# Fitting a nanobody to the helical face of VirB7

A phenylalanine projects from a helix of the target, with hydrophobic neighbours around it and acidic and polar side chains close by. The target was VirB7, a putative type IV secretion system lipoprotein from Saprospirales, possibly represented here by only one domain, and the binder was a 117-residue nanobody. All structures and binding outcomes were computed, and none was measured.

Target sequence: MKKNILFLSIAALLAACQPREQAAQQQIREEIAALEKQIIEAEDAGKKPDAAVELVEKTLQYAKQYPQDTLTPNLLFKAADVARGAKEYGKAIQLWGQVWRKYETHPQAPMALFLQGFTFDSDLRKASMAKKYYSQFLQKYPNDPLADQVKQLLSVVDENPEDLVKKFETE

Starting nanobody: EVQLVESGGGLVQPGGSLRLSCVGSGRTTLMYERGWYRQAPGQEPEFLARIATSGSTYYADSVKGRFTISRDLAKSTVYLQMDYLKPEDTAVYYCNAERRRRGLDAWGQGTQVTVSS

The two are predicted to dock like this:
Amino acid sequence: MKKNILFLSIAALLAACQPREQAAQQQIREEIAALEKQIIEAEDAGKKPDAAVELVEKTLQYAKQYPQDTLTPNLLFKAADVARGAKEYGKAIQLWGQVWRKYETHPQAPMALFLQGFTFDSDLRKASMAKKYYSQFLQKYPNDPLADQVKQLLSVVDENPEDLVKKFETE
Amino acid sequence: EVQLVESGGGLVQPGGSLRLSCVGSGRTTLMYERGWYRQAPGQEPEFLARIATSGSTYYADSVKGRFTISRDLAKSTVYLQMDYLKPEDTAVYYCNAERRRRGLDAWGQGTQVTVSS
């Protein structure tokens, strides 16, 4: 009789914990979604820098707490895009790196790897780093629909005349 | 250089739908943000929608909920799905490709959309 009461008590405790964890998880998702809405409505993450910072921080928290949630790679991907829009290029590159390294088969993983290279190419103007990530994309995702376009970008990454003009202007 | 060709315009009744296409060629369209604008006679061009390289989308308030931008990366094509069309949507519709930080823009020649009974 006492053993049966003990087993029932343990089962009741486990049942009571799941709804609270699910509610906490959903609340963080809703907070992220509200921040995303502010940024989309502003049409530019750079116009909402505090919202962009908070979205990145909450998304990193979510990914740490719920790494197995099926939404986590998409949330990381979108947070990286927000970070890039807010000119937080290092954070954007870090967040996209988590997507393809931790979630290699996720549909957004090839785009995430590409966007690391593209951010080095377009925003940071680091051609050698851009080449590294574009080459890694082609090695890892050779059949992705982006592959032909990434090959094209790789072949011309050193030919950006705007970067050459800027170098002359600053010397 | 990027070359852009629009298609899918035409005559449609009020409340109807059209799907515009914009095929890009030349340099990869991944280097550019792709967008849609329209211009009615005697008016300044109006921004409608934009799709960033990441796939994030942005809309003008005048078309939110009625227009949807999308893309096919393999075909270097961007689409504008236009629903619940009104006579005031009558205009020439242009797609563009721009690098916002570099000032390099390309524009299509435009496609006419006419919403009329």

Numbering runs sequentially along each chain and follows no antibody scheme. In the starting model, that phenylalanine, target F118, lay with F114 against T53 of the binder's CDR2 loop. CDR1 covered target L146, Q149 and L153, while CDR3 reached the charged edge around target D123 and R125. Each round introduced two mutations into the working design, the best nanobody up to that point.

## The aromatic patch and the charged edge

Round 1 combined R50->N with R101->K, and predicted affinity fell sharply. Binder R101 had formed a salt bridge with target D123 and a hydrogen bond with target Y89, whereas binder R50 had only grazed target E43. The variant could not be placed reliably, so neither mutation could be singled out. The starting nanobody remained the working design.

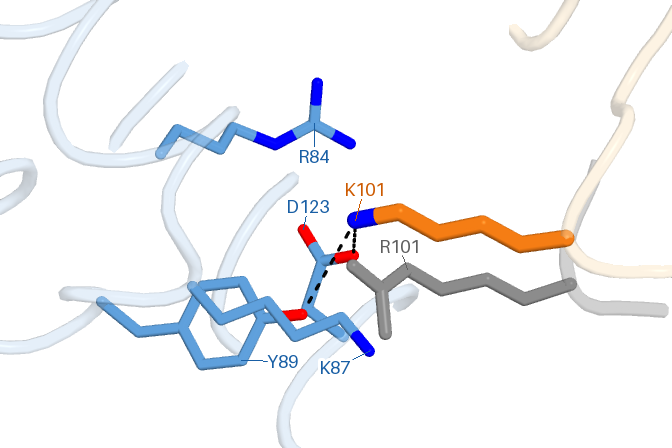
R101->K, with the old side chain in gray, the new one in orange, and target R84, K87, Y89 and D123 in blue. Here and below, any dashes link polar atoms that lie close in one sampled model; the description keeps to bonds found in a majority of the models.

Round 2 introduced T53->I and R99->N, and the modelled interaction got stronger. Binder position 53 kept target F118 and exchanged F114 for L115, a nonpolar setting that plausibly suited isoleucine better than threonine. Binder N99 made only slight contact, while R102 gained a salt bridge to target D121. The credit could not be divided, and both mutations were carried forward.

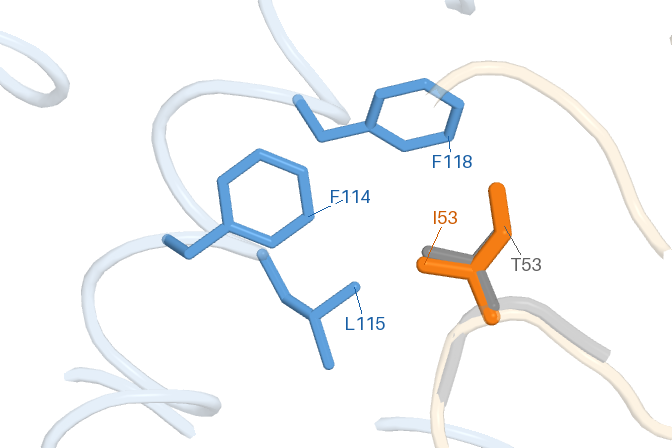
T53->I beside target F114, L115 and F118.

In round 3, E98->R and R101->S produced a much better predicted binder, and both entered the working design. Binder position 98 had no lasting target contact before or after. Binder R101 had paired with target D123, but close to the like charge of target R84. Serine instead hydrogen-bonded to D123 and, through its backbone, to target R125. A small, neutral side chain may have engaged the aspartate while avoiding repulsion. Binder M31 also gained contact with target S122.

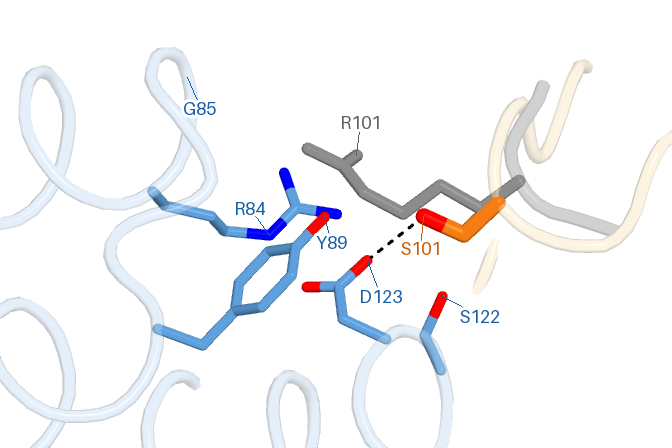
R101->S among target R84, Y89, S122 and D123.

## The helical face beneath CDR1 and CDR2

Round 4 paired M31->E with S54->R, and predicted affinity decreased greatly. Binder M31 had rested among target F118, D121, S122 and L153, and binder S54 had touched target F77 while hydrogen-bonding to D81. No dependable arrangement emerged for the variant. Glutamate may have been unwelcome in a partly nonpolar, partly acidic site, or arginine too bulky for the serine's place.

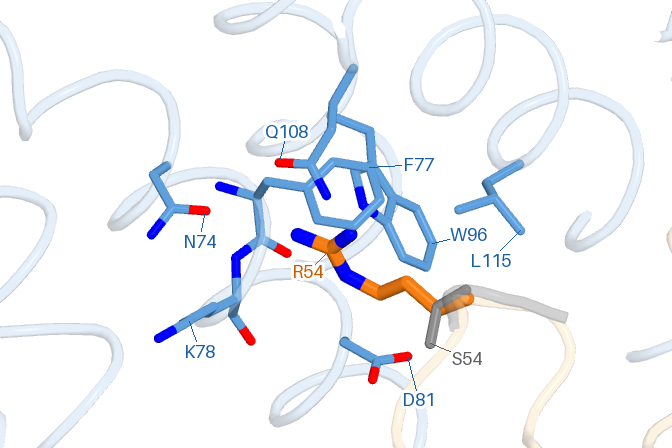
S54->R, with the variant laid onto the earlier design's pose, near target F77, K78, D81 and W96.

Round 5 tested L30->V and S54->K, giving a far poorer predicted binder. Again the model settled on no reliable placement. Valine would reach less far toward target F114, L146, Q149 and L153, which binder L30 had contacted. Lysine could in principle have paired with target D81, but may have lacked room beside target F77.

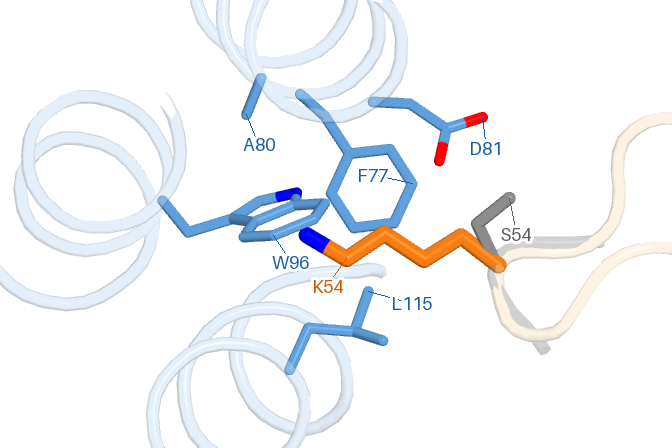
S54->K, with the variant laid onto the earlier design's pose, near target F77, D81, W96 and L115.

With R27->S and L30->I in round 6, predicted affinity was essentially unchanged. Binder position 27 released target V156. Isoleucine kept target F114, L146 and Q149 but lost L153, and the backbone of binder residues 29 and 30 now hydrogen-bonded to Q149. Gains and losses may have cancelled, and the working design stayed as it was.

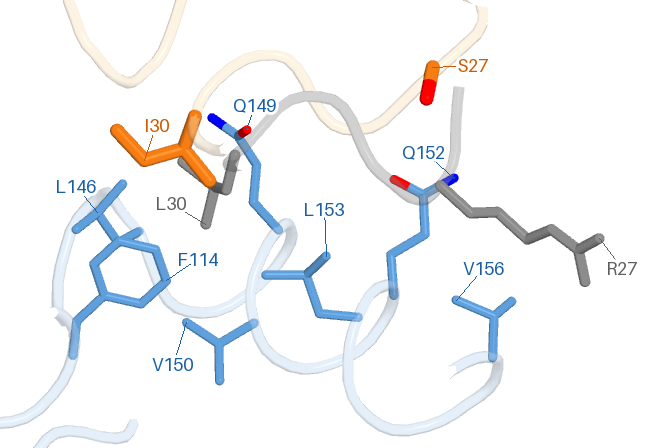
L30->I and R27->S with target F114, L146, Q149, L153 and V156.

## Around target S122, Q149 and L153

Round 7 brought M31->L and S101->R, and the modelled interaction became much weaker. Of the methionine's partners, leucine retained only target L153. The restored arginine formed a salt bridge with target D121 but approached the positive target R125, and the serine's hydrogen bonds disappeared as the nanobody shifted. Either mutation could have been responsible.

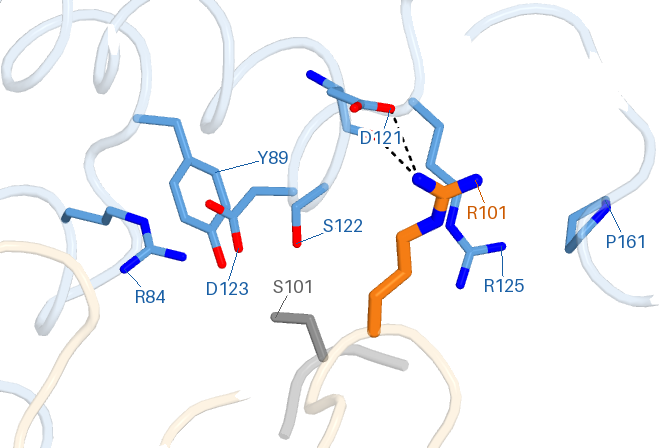
S101->R among target R84, D121, S122, D123 and R125.

After R27->T and N99->H in round 8, predicted affinity fell steeply. Threonine lost the contact with target V156, and histidine only brushed target S122, to which binder N99 had been hydrogen-bonded. The nanobody moved, separating its T28 from target L153 and its M31 from target F118 and S122. The losses thus extended beyond the mutated positions.

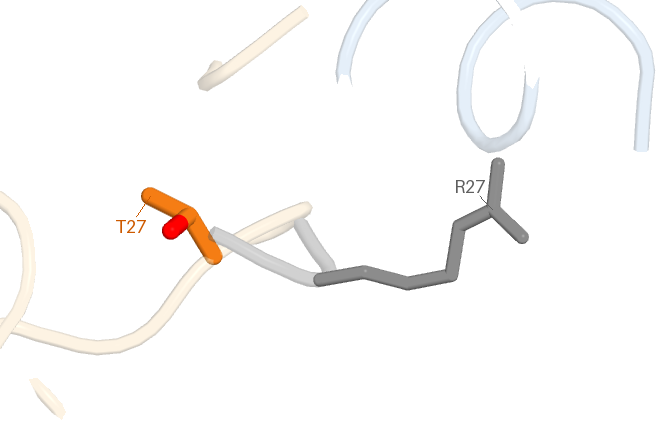
R27->T, with the old binder laid onto the new pose and no target residue near enough to draw.

Round 9 joined T29->L to M31->H, and the result was a much poorer predicted binder. Leucine could not replace the threonine's hydrogen bond to target Q149, and histidine only skimmed target F118 and L153. Its rigid, polar ring may have fitted less well than flexible methionine. The displaced nanobody found salt bridges to target K37 and D44, apparently too little compensation.

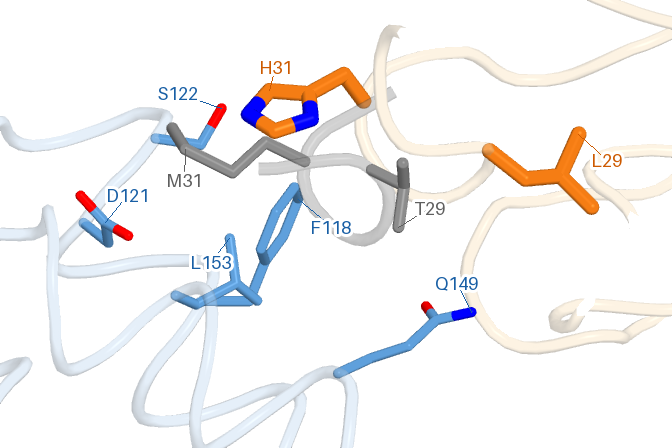
M31->H and T29->L with target F118, D121, S122, Q149 and L153.

## CDR2 beside target F77 and D81

In round 10, A52->L and S54->Y decreased predicted affinity by a wide margin. Binder A52 had made no persistent target contact, whereas S54 had sat against target F77 and D81. The variant had no trustworthy placement. Crowding was a reasonable inference, consistent with arginine and lysine at position 54, although each had arrived with another mutation.

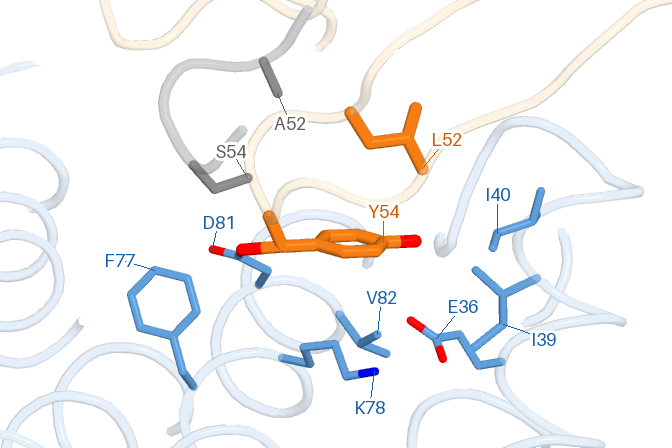
S54->Y and A52->L near target I39, I40, F77, K78 and D81.

## The footprints of the three loops

Round 11 made the mutations T29->G and S101->A, and the modelled interaction weakened greatly. Both removed a hydroxyl group, and the hydrogen bonds to target Q149 and D123 vanished, though alanine still touched D123. The nanobody shifted toward target F168 and E169, and its T28 and M31 left target L153.

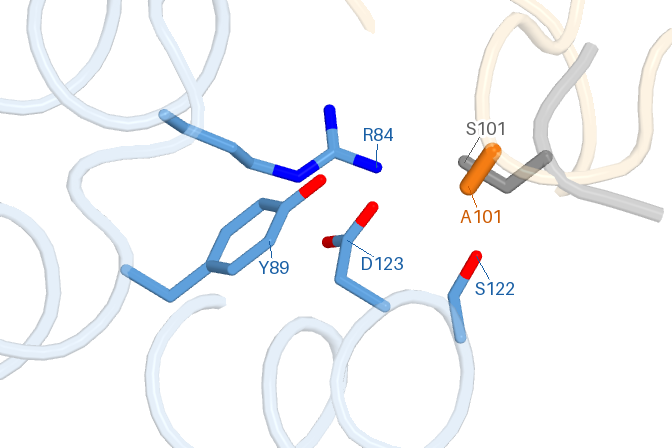
S101->A beside target R84, Y89, S122 and D123.

When round 12 introduced L30->F and N99->S, predicted affinity dropped far below that of the working design. Phenylalanine kept target Q149 and L153 but lost F114 and L146, suggesting that the ring could not sit where leucine had. The shorter serine lost the hydrogen bond to target S122. Binder M31 again drifted toward target F168.

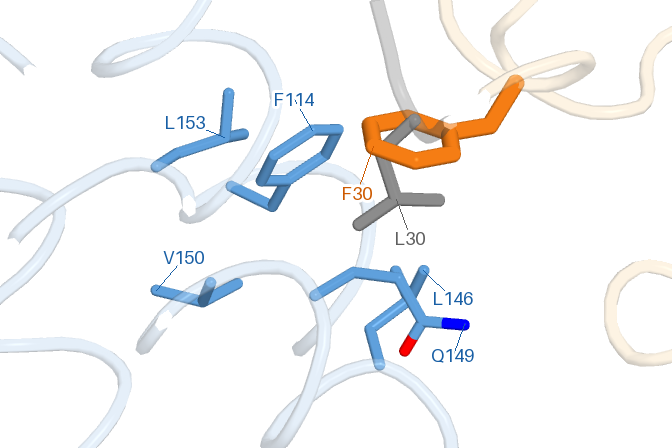
L30->F among target F114, L146, Q149, V150 and L153.

Round 13 combined T29->S with Y59->H, and predicted affinity rose. Serine only grazed target Q149, where threonine had made a hydrogen bond, and binder position 59 had no sustained target contact in either form. The contacts did not explain the gain, though they suggested that this hydrogen bond was dispensable. Both mutations joined the working design.

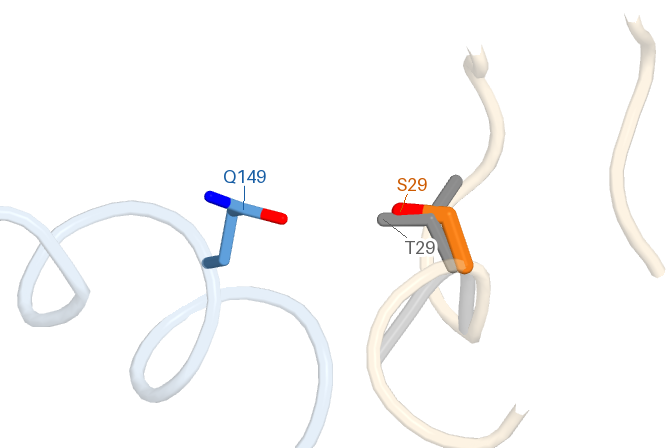
T29->S beside target Q149.

Round 14 tried M31->L with I53->T, yielding a far poorer predicted binder. The nanobody shifted, and leucine met target F168 in place of all the methionine's partners. Threonine kept target F118 but lost L115. Together with round 7, this suggested that branched leucine was a poor substitute for methionine, although the reversal at binder position 53 could also have contributed.

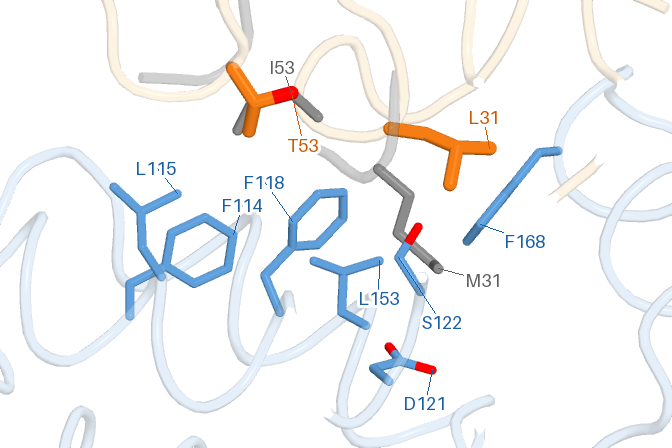
M31->L and I53->T with target L115, F118, S122, L153 and F168.

With N99->D and S101->R in round 15, the modelled interaction got much weaker. Aspartate lost the hydrogen bond to target S122, perhaps because its charge was disfavoured near target D121 and D123. Arginine regained a salt bridge to D123, yet the nanobody moved and CDR1 lost contacts with target V150 and L153. As in round 7, an added charge pair did not ensure an improvement.

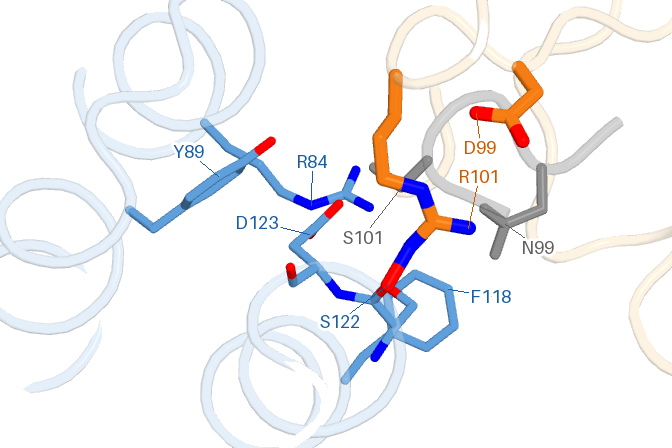
S101->R and N99->D with target R84, Y89, F118, S122 and D123.

Round 16 paired G26->L with L30->I, and predicted affinity decreased. Binder position 26 lost its faint contact with target Q152, and isoleucine gave up target V150 while adding a backbone hydrogen bond to Q149. In the shifted complex, binder R27 left target Q152 and V156. Because isoleucine had been tolerated in round 6, the loss of glycine's flexibility was a plausible cause, though not an isolated one.

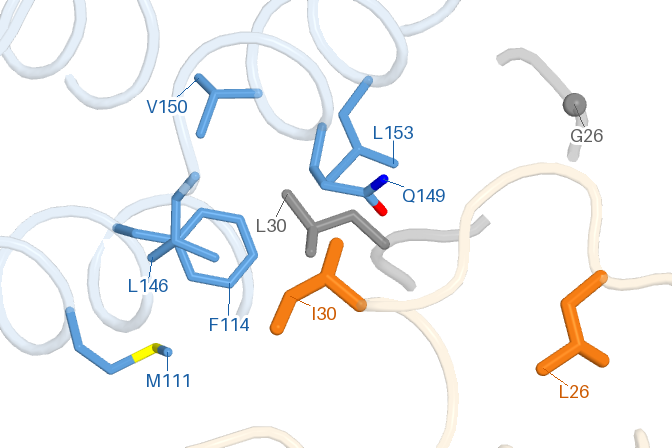
L30->I and G26->L with target F114, L146, Q149, V150 and L153.

In round 17, R27->S and T28->D caused a large fall in predicted affinity. Binder R27 had lain along target Q152 and V156 and shared a backbone hydrogen bond with L153, whereas serine merely brushed Q152. Aspartate lost the threonine's contact with target L153. Since round 6 had tolerated R27->S, suspicion fell mainly on placing a negative charge beside that leucine.

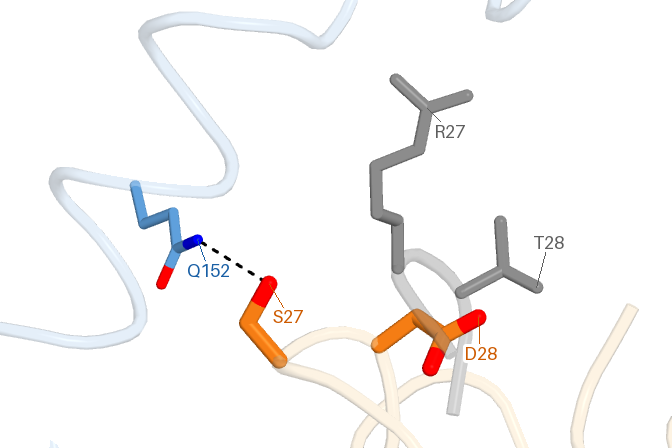
R27->S and T28->D near target Q152, with the old binder laid onto the new pose.

Round 18 introduced S29->N and S54->A, and the modelled interaction stayed about as strong. Asparagine, like serine, hardly engaged target Q149. Alanine lay against target F77 and D81 without the serine's hydrogen bond, and binder L30 lost target L146. Small size therefore seemed more important than the hydroxyl at binder position 54. Neither mutation was kept.

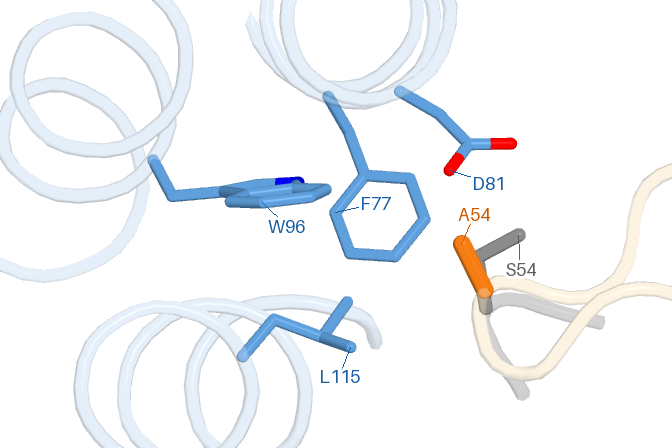
S54->A among target F77, D81, W96 and L115.

## The whole interface

The best design overall was the working design from round 13, carrying T29->S, T53->I, Y59->H, E98->R, R99->N and R101->S. It was a far better predicted binder than the starting nanobody, and its interface was modelled with confidence.

Final nanobody: EVQLVESGGGLVQPGGSLRLSCVGSGRTSLMYERGWYRQAPGQEPEFLARIAISGSTYHADSVKGRFTISRDLAKSTVYLQMDYLKPEDTAVYYCNARNRSRGLDAWGQGTQVTVSS

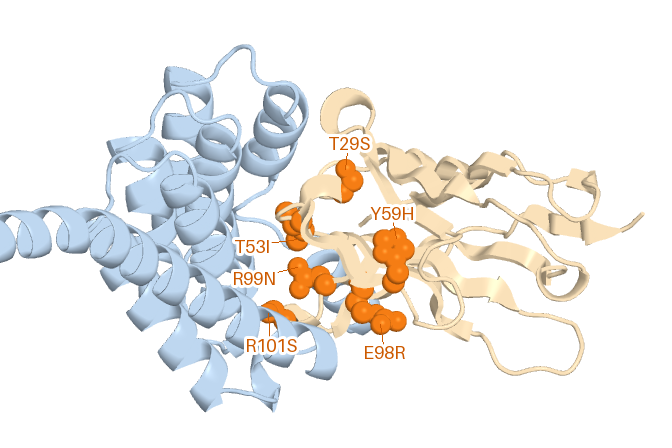
The whole final complex, with the target in pale blue, the binder in pale orange and the side chains that differ from the start as orange spheres.

The predictions favoured closely fitted nonpolar side chains across the target's helices. Binder L30 covered target F114, L146 and V150, binder M31 spanned target F118 and L153, and binder I53 met target L115 and F118. Binder T28 also rested on target L153, a contact missing from many of the poorest variants, and framework L73 added contact with target L146.

Around this core, the models favoured compact, neutral side chains: serine or alanine at binder position 54 beside target D81, asparagine at 99 to hydrogen-bond with target S122, and serine at 101 to do the same with target D123. Binder R102 supplied a salt bridge to target D121.

Because mutations came in pairs, the lessons for single positions remained inferences. Within that limit, the predictions argued against bulk at binder position 54, an aromatic ring at 30, acidic residues at 28 or 99, replacing methionine at 31, and restoring arginine at 101. They favoured keeping CDR1 seated on the hydrophobic face over gaining salt bridges at its expense.